# Tuning a nanobody against an ArsC family protein

The target is a bacterial ArsC family transcriptional regulator: MSKVQILSYSGCSTCKKALKWLGERGVDVAVRPIVDEPPTAEELARWIPASGLPVRRWLNTSGQSYRALGKARVDAASDAEVARWLTEDGKLVKRPVLVKGSRVLVGFREDDYAALFG

The starting binder is a nanobody (VHH): QVQLQESGGGLVQPGGSLRLSCAASGSISSIYAMGWYRQVPGKERELVATIFSDGITNFADSARGRFTISRGNAKNTVYLQMNNLKPEDTAVYYCWSATVEDLFAYTWGQGTQVTVSS

Modelled complex:
Amino acid sequence: MSKVQILSYSGCSTCKKALKWLGERGVDVAVRPIVDEPPTAEELARWIPASGLPVRRWLNTSGQSYRALGKARVDAASDAEVARWLTEDGKLVKRPVLVKGSRVLVGFREDDYAALFG
Amino acid sequence: QVQLQESGGGLVQPGGSLRLSCAASGSISSIYAMGWYRQVPGKERELVATIFSDGITNFADSARGRFTISRGNAKNTVYLQMNNLKPEDTAVYYCWSATVEDLFAYTWGQGTQVTVSS
Repeated sequence: MSKVQILSYSGCSTCKKALKWLGERGVDVAVRPIVDEPPTAEELARWIPASGLPVRRWLNTSGQSYRALGKARVDAASDAEVARWLTEDGKLVKRPVLVKGSRVLVGFREDDYAALFG
Repeated sequence: QVQLQESGGGLVQPGGSLRLSCAASGSISSIYAMGWYRQVPGKERELVATIFSDGITNFADSARGRFTISRGNAKNTVYLQMNNLKPEDTAVYYCWSATVEDLFAYTWGQGTQVTVSS
């Protein structure tokens, strides 16, 4: 099995760009549907520090789930509350999320992908 | 409850090295991750390095290749060895830890100033 997984959403243009980039390089990835199979609490406990990003940078700020929470509620929440929301609603998670061993990339930046895959 | 005690900050010339230490005490048996964040005034904290209880490490891109993170033999002290320091590494460095009981409720140290200046 591939040790690379990508948490993706089929309606996400950034996810399509990442998948196209990986496909052009022949990278074998396991695609995980982020809405149906959101990150677990145990996964986020490892993945957030591994990403080098604060948990708030993991939020998808352009989606319906974020709008329902509202900026004021998000700003008042603790980091622990935000992390729990990410496990409860995969639509809140910024995508794609690429996991390769101990490395985690959030969103798609071509430079970051090029550095990771080489 | 976990308490963190930091040391090792200071003033260093560009290209120099510093070693930061963080000693954890209290209820340390459930710590699954320790590491370092840094903060420049007016900016959000950014991750520098993490070490997990199983020995896996991760680094921010700005630190990768220049910094190393390690644990002491008793696994309650974490060291950040910072080599080839640059002026942009100037910040307050915070030790942090996380426990399995409160996966996302981090404990923070008081911070130690690192200044890289000629």

Residues are numbered sequentially along each chain, without an antibody numbering scheme. Every structure and outcome here is a computer prediction, untested in the lab.

The site is mostly helical. Target residues A41, L44, A45, P49, A50, A80 and A83 offer a nonpolar surface, accompanied by the charged E42, R46 and R84 and the polar T87. A loop supplies S102 and a strand supplies R103.

At the start, the binder's CDR3 loop rests L103 and F104 on the alanine-rich patch, while Y32 in CDR1 touches target A45. Binder D54 in CDR2 and D61 in the framework form salt bridges with target R46 and R103, respectively. Each step mutates the incumbent, the best binder so far.

## 1. T50V+F52Y

Q: What does T50V+F52Y do in CDR2?

A: The predicted effect is positive, and this variant becomes the incumbent. Position 50 loses a hydroxyl and position 52 gains one. Both let go of target P49, while Y52 stays against target R46. Elsewhere, binder Y32 gains a hydrogen bond to R46, and binder N58 gains one to the backbone of target S102. These bonds may explain the benefit, but this step cannot divide the credit between the mutations.

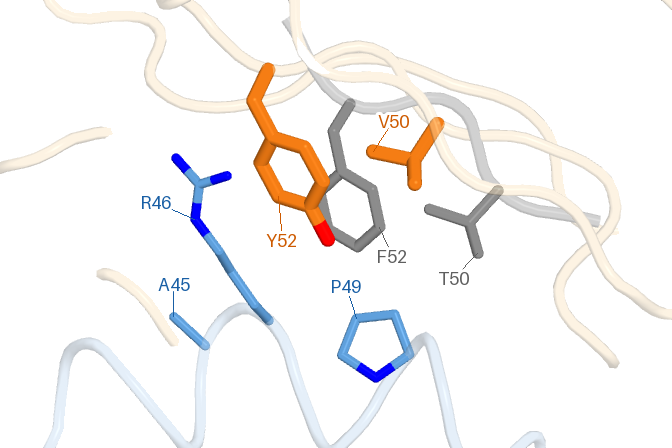
T50V+F52Y near target A45, R46 and P49, with old side chains gray, new ones orange and target residues blue. Dashes in these pictures mark polar contacts in a single prediction; only those that persist from model to model count as bonds in the text.

## 2. F104V+A105M

Q: How does F104V+A105M fare in CDR3?

A: Its predicted effect is strongly negative, so the incumbent stays. Binder F104 spans target A41, L44, A45, I48, A80 and A83, whereas A105 only grazes A80. The variant cannot be placed reliably on the target. Valine is probably too short to cover that patch, though the bulkier methionine could also interfere.

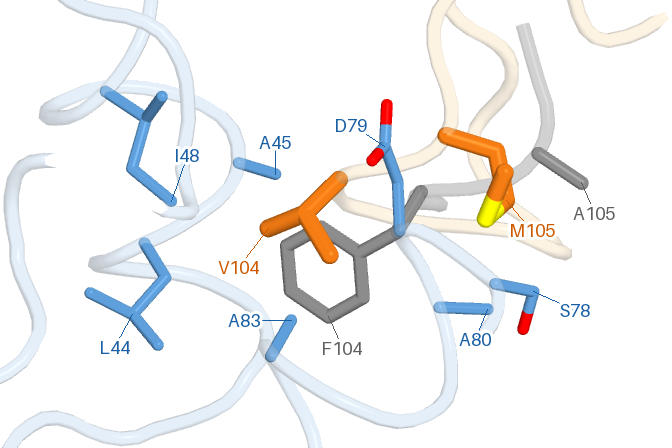
F104V+A105M beside target L44, A45, I48, A80 and A83.

## 3. Y32M+N58W+F104L+Y106M

Q: What happens when Y32M+N58W+F104L+Y106M changes all three CDRs?

A: The predicted effect is sharply negative, and the variant is dropped. It removes binder Y32's hydrogen bond to target R46, replaces N58 beside target S102, and takes two aromatic rings from CDR3. With no dependable pose to inspect, no single mutation can be blamed.

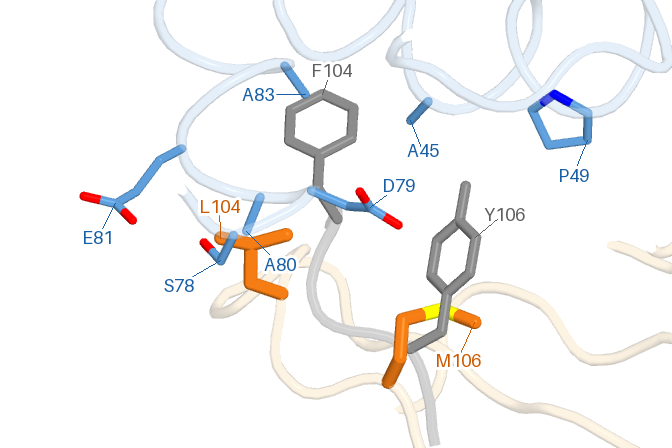
F104L and Y106M, overlaid on the incumbent's pose, near target A45, P49, A80 and A83.

## 4. Y52F+I56G+V100P+E101R

Q: What comes of Y52F+I56G+V100P+E101R?

A: A large negative predicted effect leaves the incumbent in place. Binder Y52 leans on target R46 and I56 brushes it, while V100 and E101 have no lasting target contact. The variant's placement is uncertain. Besides the lost hydroxyl, flexible glycine and rigid proline could alter the shapes of the loops.

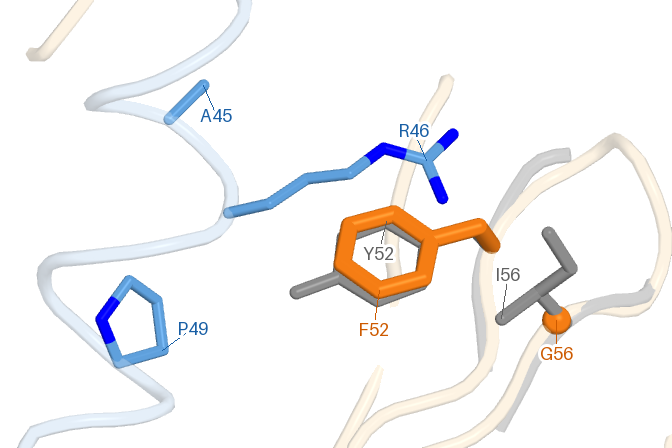
Y52F and I56G, overlaid on the incumbent's pose, near target A45, R46 and P49.

## 5. A98R

Q: What does A98R do alone in CDR3?

A: The predicted effect is negative, and the incumbent keeps its alanine. Unlike A98, the long arginine reaches target A45 and hydrogen-bonds to its backbone. Binder L103 and F104 also pick up target E42 and R84, respectively. However, binder Y32 loses its packing against A45 and R46, and F104 leaves target I48. Those losses may outweigh the gains.

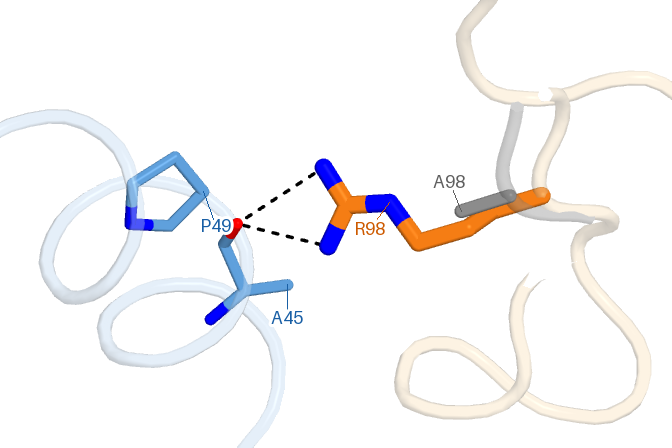
A98R beside target A45 and P49.

## 6. I28T+V50T+Y52F+V100L

Q: How does I28T+V50T+Y52F+V100L compare with the incumbent?

A: The predicted effect is heavily negative, and nothing is kept. Of the binder residues replaced, only Y52 steadily touches the target, at R46. No trustworthy pose emerges. Undoing step 1 is a plausible cause, though the other two mutations could contribute.

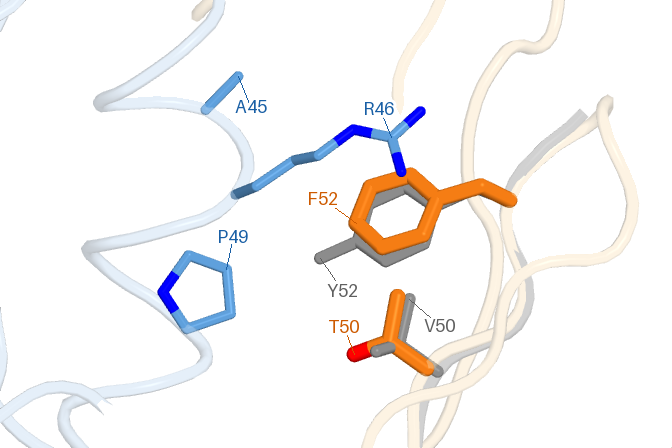
V50T and Y52F, overlaid on the incumbent's pose, near target A45, R46 and P49.

## 7. L103H+F104I

Q: What follows from L103H+F104I in CDR3?

A: The incumbent stays, as the predicted effect is strongly negative. Binder L103 sits against target A41 and A45, but the more polar histidine only skims A41 and R84. I104 retains target L44, A45 and A83 while losing A41, I48 and A80. The binder shifts, and its D61 loses the salt bridge to target R103. Thinner coverage of the nonpolar patch seems to unsettle the wider interface.

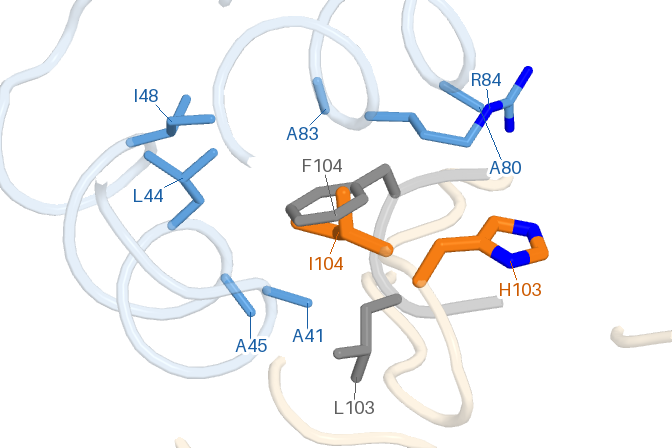
L103H+F104I among target A41, L44, A45, A80, A83 and R84.

## 8. Y32W

Q: What does Y32W change in CDR1?

A: The predicted effect is positive, and W32 is carried forward. Tryptophan keeps tyrosine's packing against target A45 and R46 and extends it to E42. The hydrogen bond to R46 goes, as does binder F104's contact with target I48. A broad ring against this helix appears to be worth more than the hydroxyl.

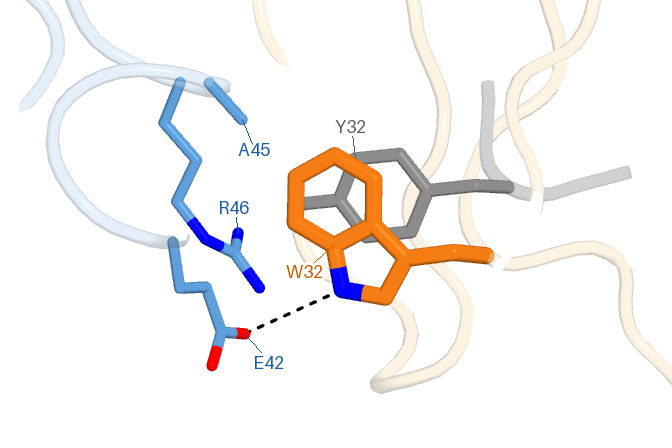
Y32W against target E42, A45 and R46.

## 9. W32K+D54Y+D102E+F104L

Q: Where does W32K+D54Y+D102E+F104L lead?

A: To a large negative predicted effect, so it is discarded. In the incumbent, D54 and D102 form salt bridges with target R46 and R84. The variant removes the first acid, lengthens the second, puts a positive lysine near R46 and loses the F104 ring. Any of these could hurt, and the pose is too uncertain to tell which.

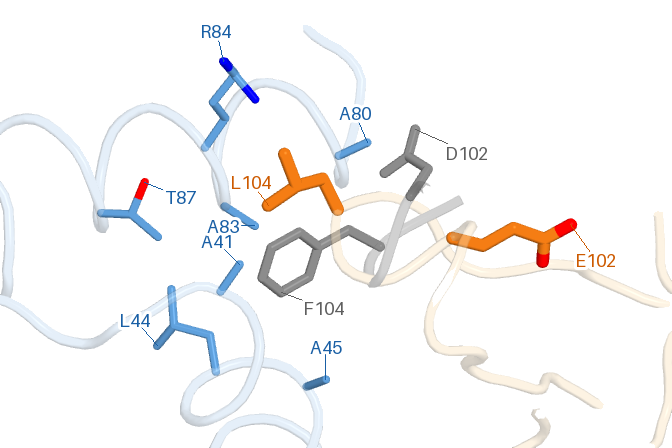
F104L and D102E near target A41, A45, A83, R84 and T87.

## 10. I56T

Q: How does I56T play out in CDR2?

A: The predicted effect is about neutral, and the incumbent keeps I56. Isoleucine only brushes target R46, whereas threonine hydrogen-bonds to it. Binder E44 also gains contact with target P54. The new bond may do little more than replace bonds to water.

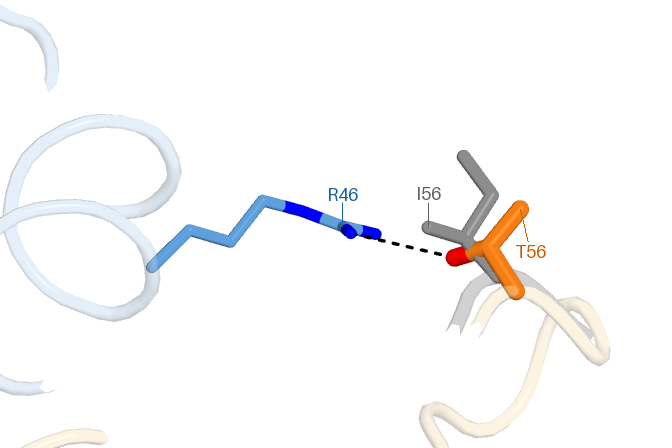
I56T beside target R46.

## 11. Y52F

Q: What does Y52F do by itself?

A: Its predicted effect is strongly negative, so Y52 stays. Either ring lies against target R46. Elsewhere, binder W32 loses target E42 and binder N58 loses a hydrogen bond to target S102, although other contacts appear, including an N58 bond to the backbone of target A50. This isolates the tyrosine hydroxyl as important, but the contacts do not explain the size of the effect.

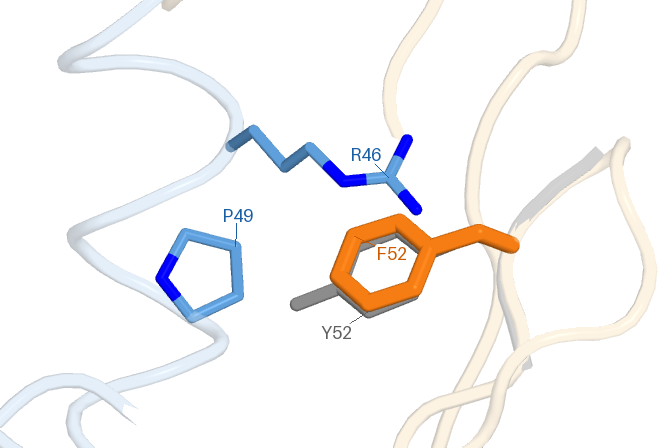
Y52F near target R46 and P49, with the old binder overlaid on the new pose.

## 12. Y52D+N58S+L103M+F104Y

Q: What is the result of Y52D+N58S+L103M+F104Y?

A: The predicted effect is steeply negative, and the incumbent holds. The variant finds no reliable pose. Aspartate could in principle pair with target R46, but it sacrifices the ring resting there. Serine has less reach toward target S102, and Y104 brings a hydroxyl to a nonpolar patch. Their separate costs are unknown.

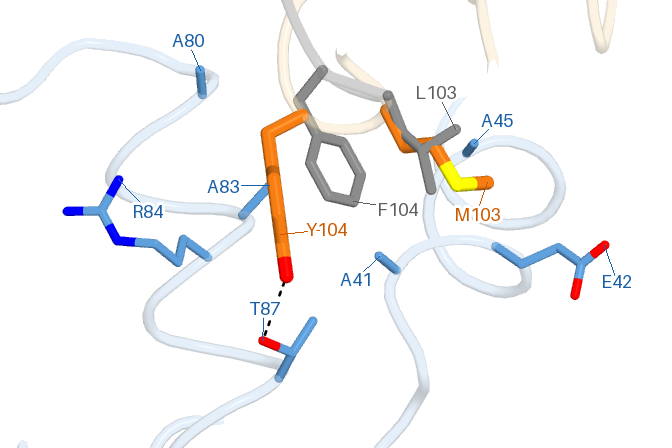
F104Y and L103M near target A41, E42, A45, A80 and A83.

## 13. L103I+Y106S

Q: How does CDR3 respond to L103I+Y106S?

A: The pair has a strongly negative predicted effect and is set aside. Binder L103 contacts target A41 and A45, while Y106 just reaches P49. The variant cannot be positioned with confidence even though F104 remains. Isoleucine's different branching may fit poorly, or Y106 may help support the loop.

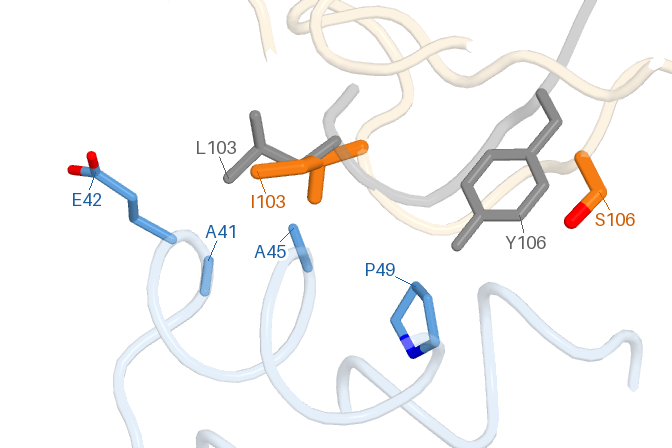
L103I+Y106S near target A41, E42, A45 and P49.

## 14. I28T+I56T+N58W+A98R

Q: What happens with I28T+I56T+N58W+A98R?

A: The predicted effect is positive, and all four mutations enter the incumbent. Binder W58 gives up asparagine's bond to the side chain of target S102, but keeps the backbone bond and adds packing against target A50. T56 hydrogen-bonds to target R46 and R98 to the backbone of target A45. Position 28 still makes no steady contact. Binder L103 and F104 also gain target E42 and R84, respectively.

Alone, I56T is neutral and A98R negative in earlier incumbents. This time position 32, now tryptophan, keeps its packing alongside R98, so context may matter. W58 is a tempting explanation, but no variant isolates it.

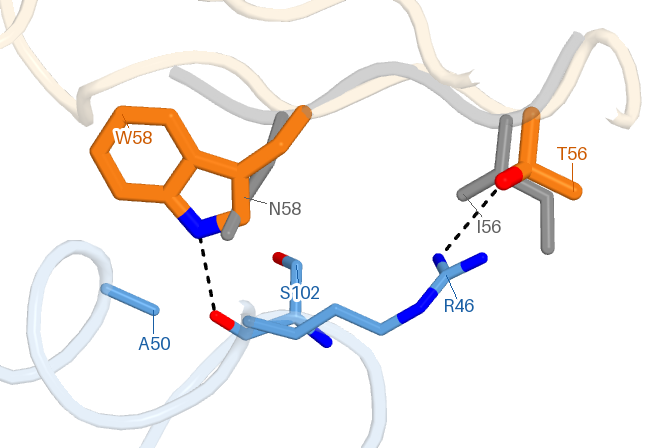
N58W and I56T beside target R46, A50 and S102.

## 15. W32Y+Y52F+W58N+V100P

Q: How does W32Y+Y52F+W58N+V100P fare?

A: The predicted effect is negative by a wide margin, and the incumbent remains. Three binder aromatics that together cover target E42, A45, R46, A50 and S102 revert to their starting residues, and no credible pose results. That agrees with steps 8 and 11, although the mutations at 58 and 100 may add to the cost.

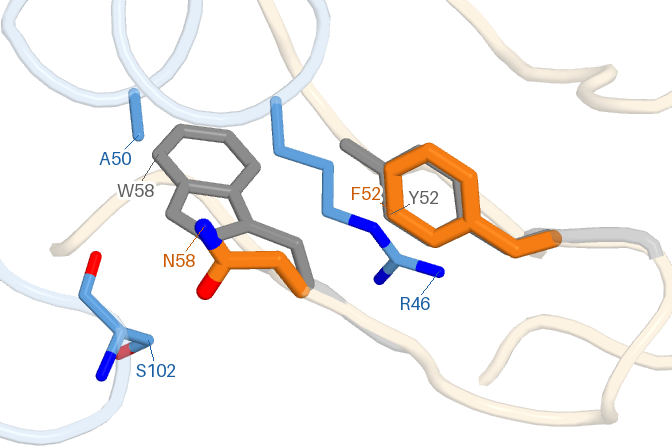
W58N and Y52F, overlaid on the incumbent's pose, near target R46, A50 and S102.

## 16. W32Y+Y52F+W58H+F104L

Q: What does W32Y+Y52F+W58H+F104L do?

A: It has a large negative predicted effect and is not adopted. The binder's side chains shrink beside target R46, S102 and the alanine-rich patch, and its placement becomes unreliable. Reduced packing and the missing Y52 hydroxyl are likely contributors.

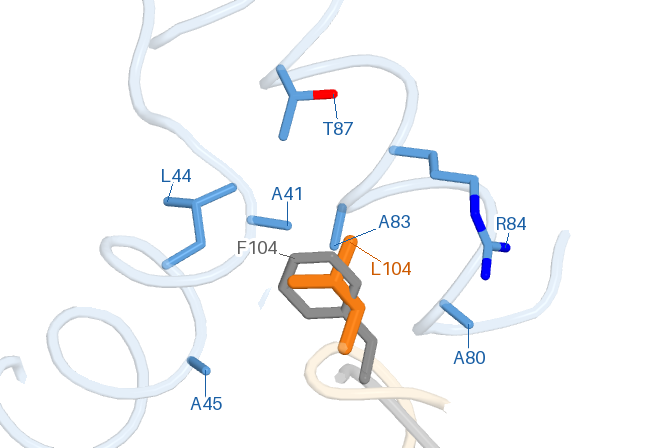
F104L among target A41, L44, A45, A80, A83, R84 and T87.

## What this target wants

The best design comes from step 14: QVQLQESGGGLVQPGGSLRLSCAASGSTSSIWAMGWYRQVPGKERELVAVIYSDGTTWFADSARGRFTISRGNAKNTVYLQMNNLKPEDTAVYYCWSRTVEDLFAYTWGQGTQVTVSS

It carries I28T+Y32W+T50V+F52Y+I56T+N58W+A98R and is predicted to be far better than the start, with a confidently modelled interface.

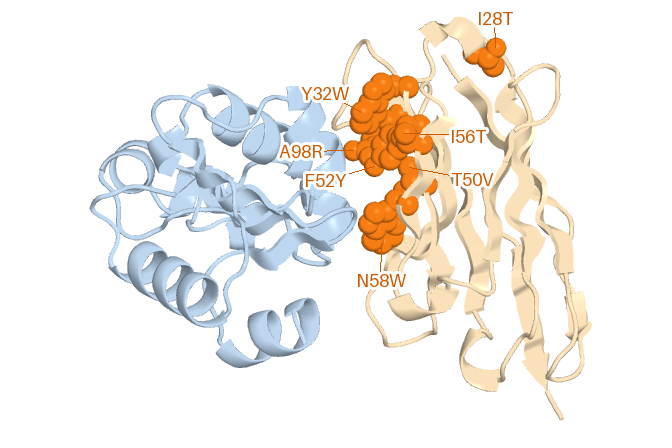
The final complex, with the target pale blue, the binder pale orange and side chains that differ from the start as orange spheres.

On the target's alanine-rich patch, the predictions favor the binder's hydrophobic pair L103 and F104. Every variant that changes either fares far worse, though neither is ever mutated alone.

Around target R46, they favor a broad tryptophan at binder position 32 and tyrosine at 52, both supported by single mutations. The best design completes this cluster with acidic D54 and a hydrogen bond from T56, which is neutral on its own.

Elsewhere, the favored design sets W58 against target A50 and S102, bonds R98 to the backbone of target A45, and pairs the acids D61 and D102 with target R103 and R84. The individual value of these contacts is less certain.

The predictions argue against removing the Y52 hydroxyl, making CDR3's hydrophobic residues smaller or more polar, and adding a hydrogen bond at the expense of existing aromatic packing.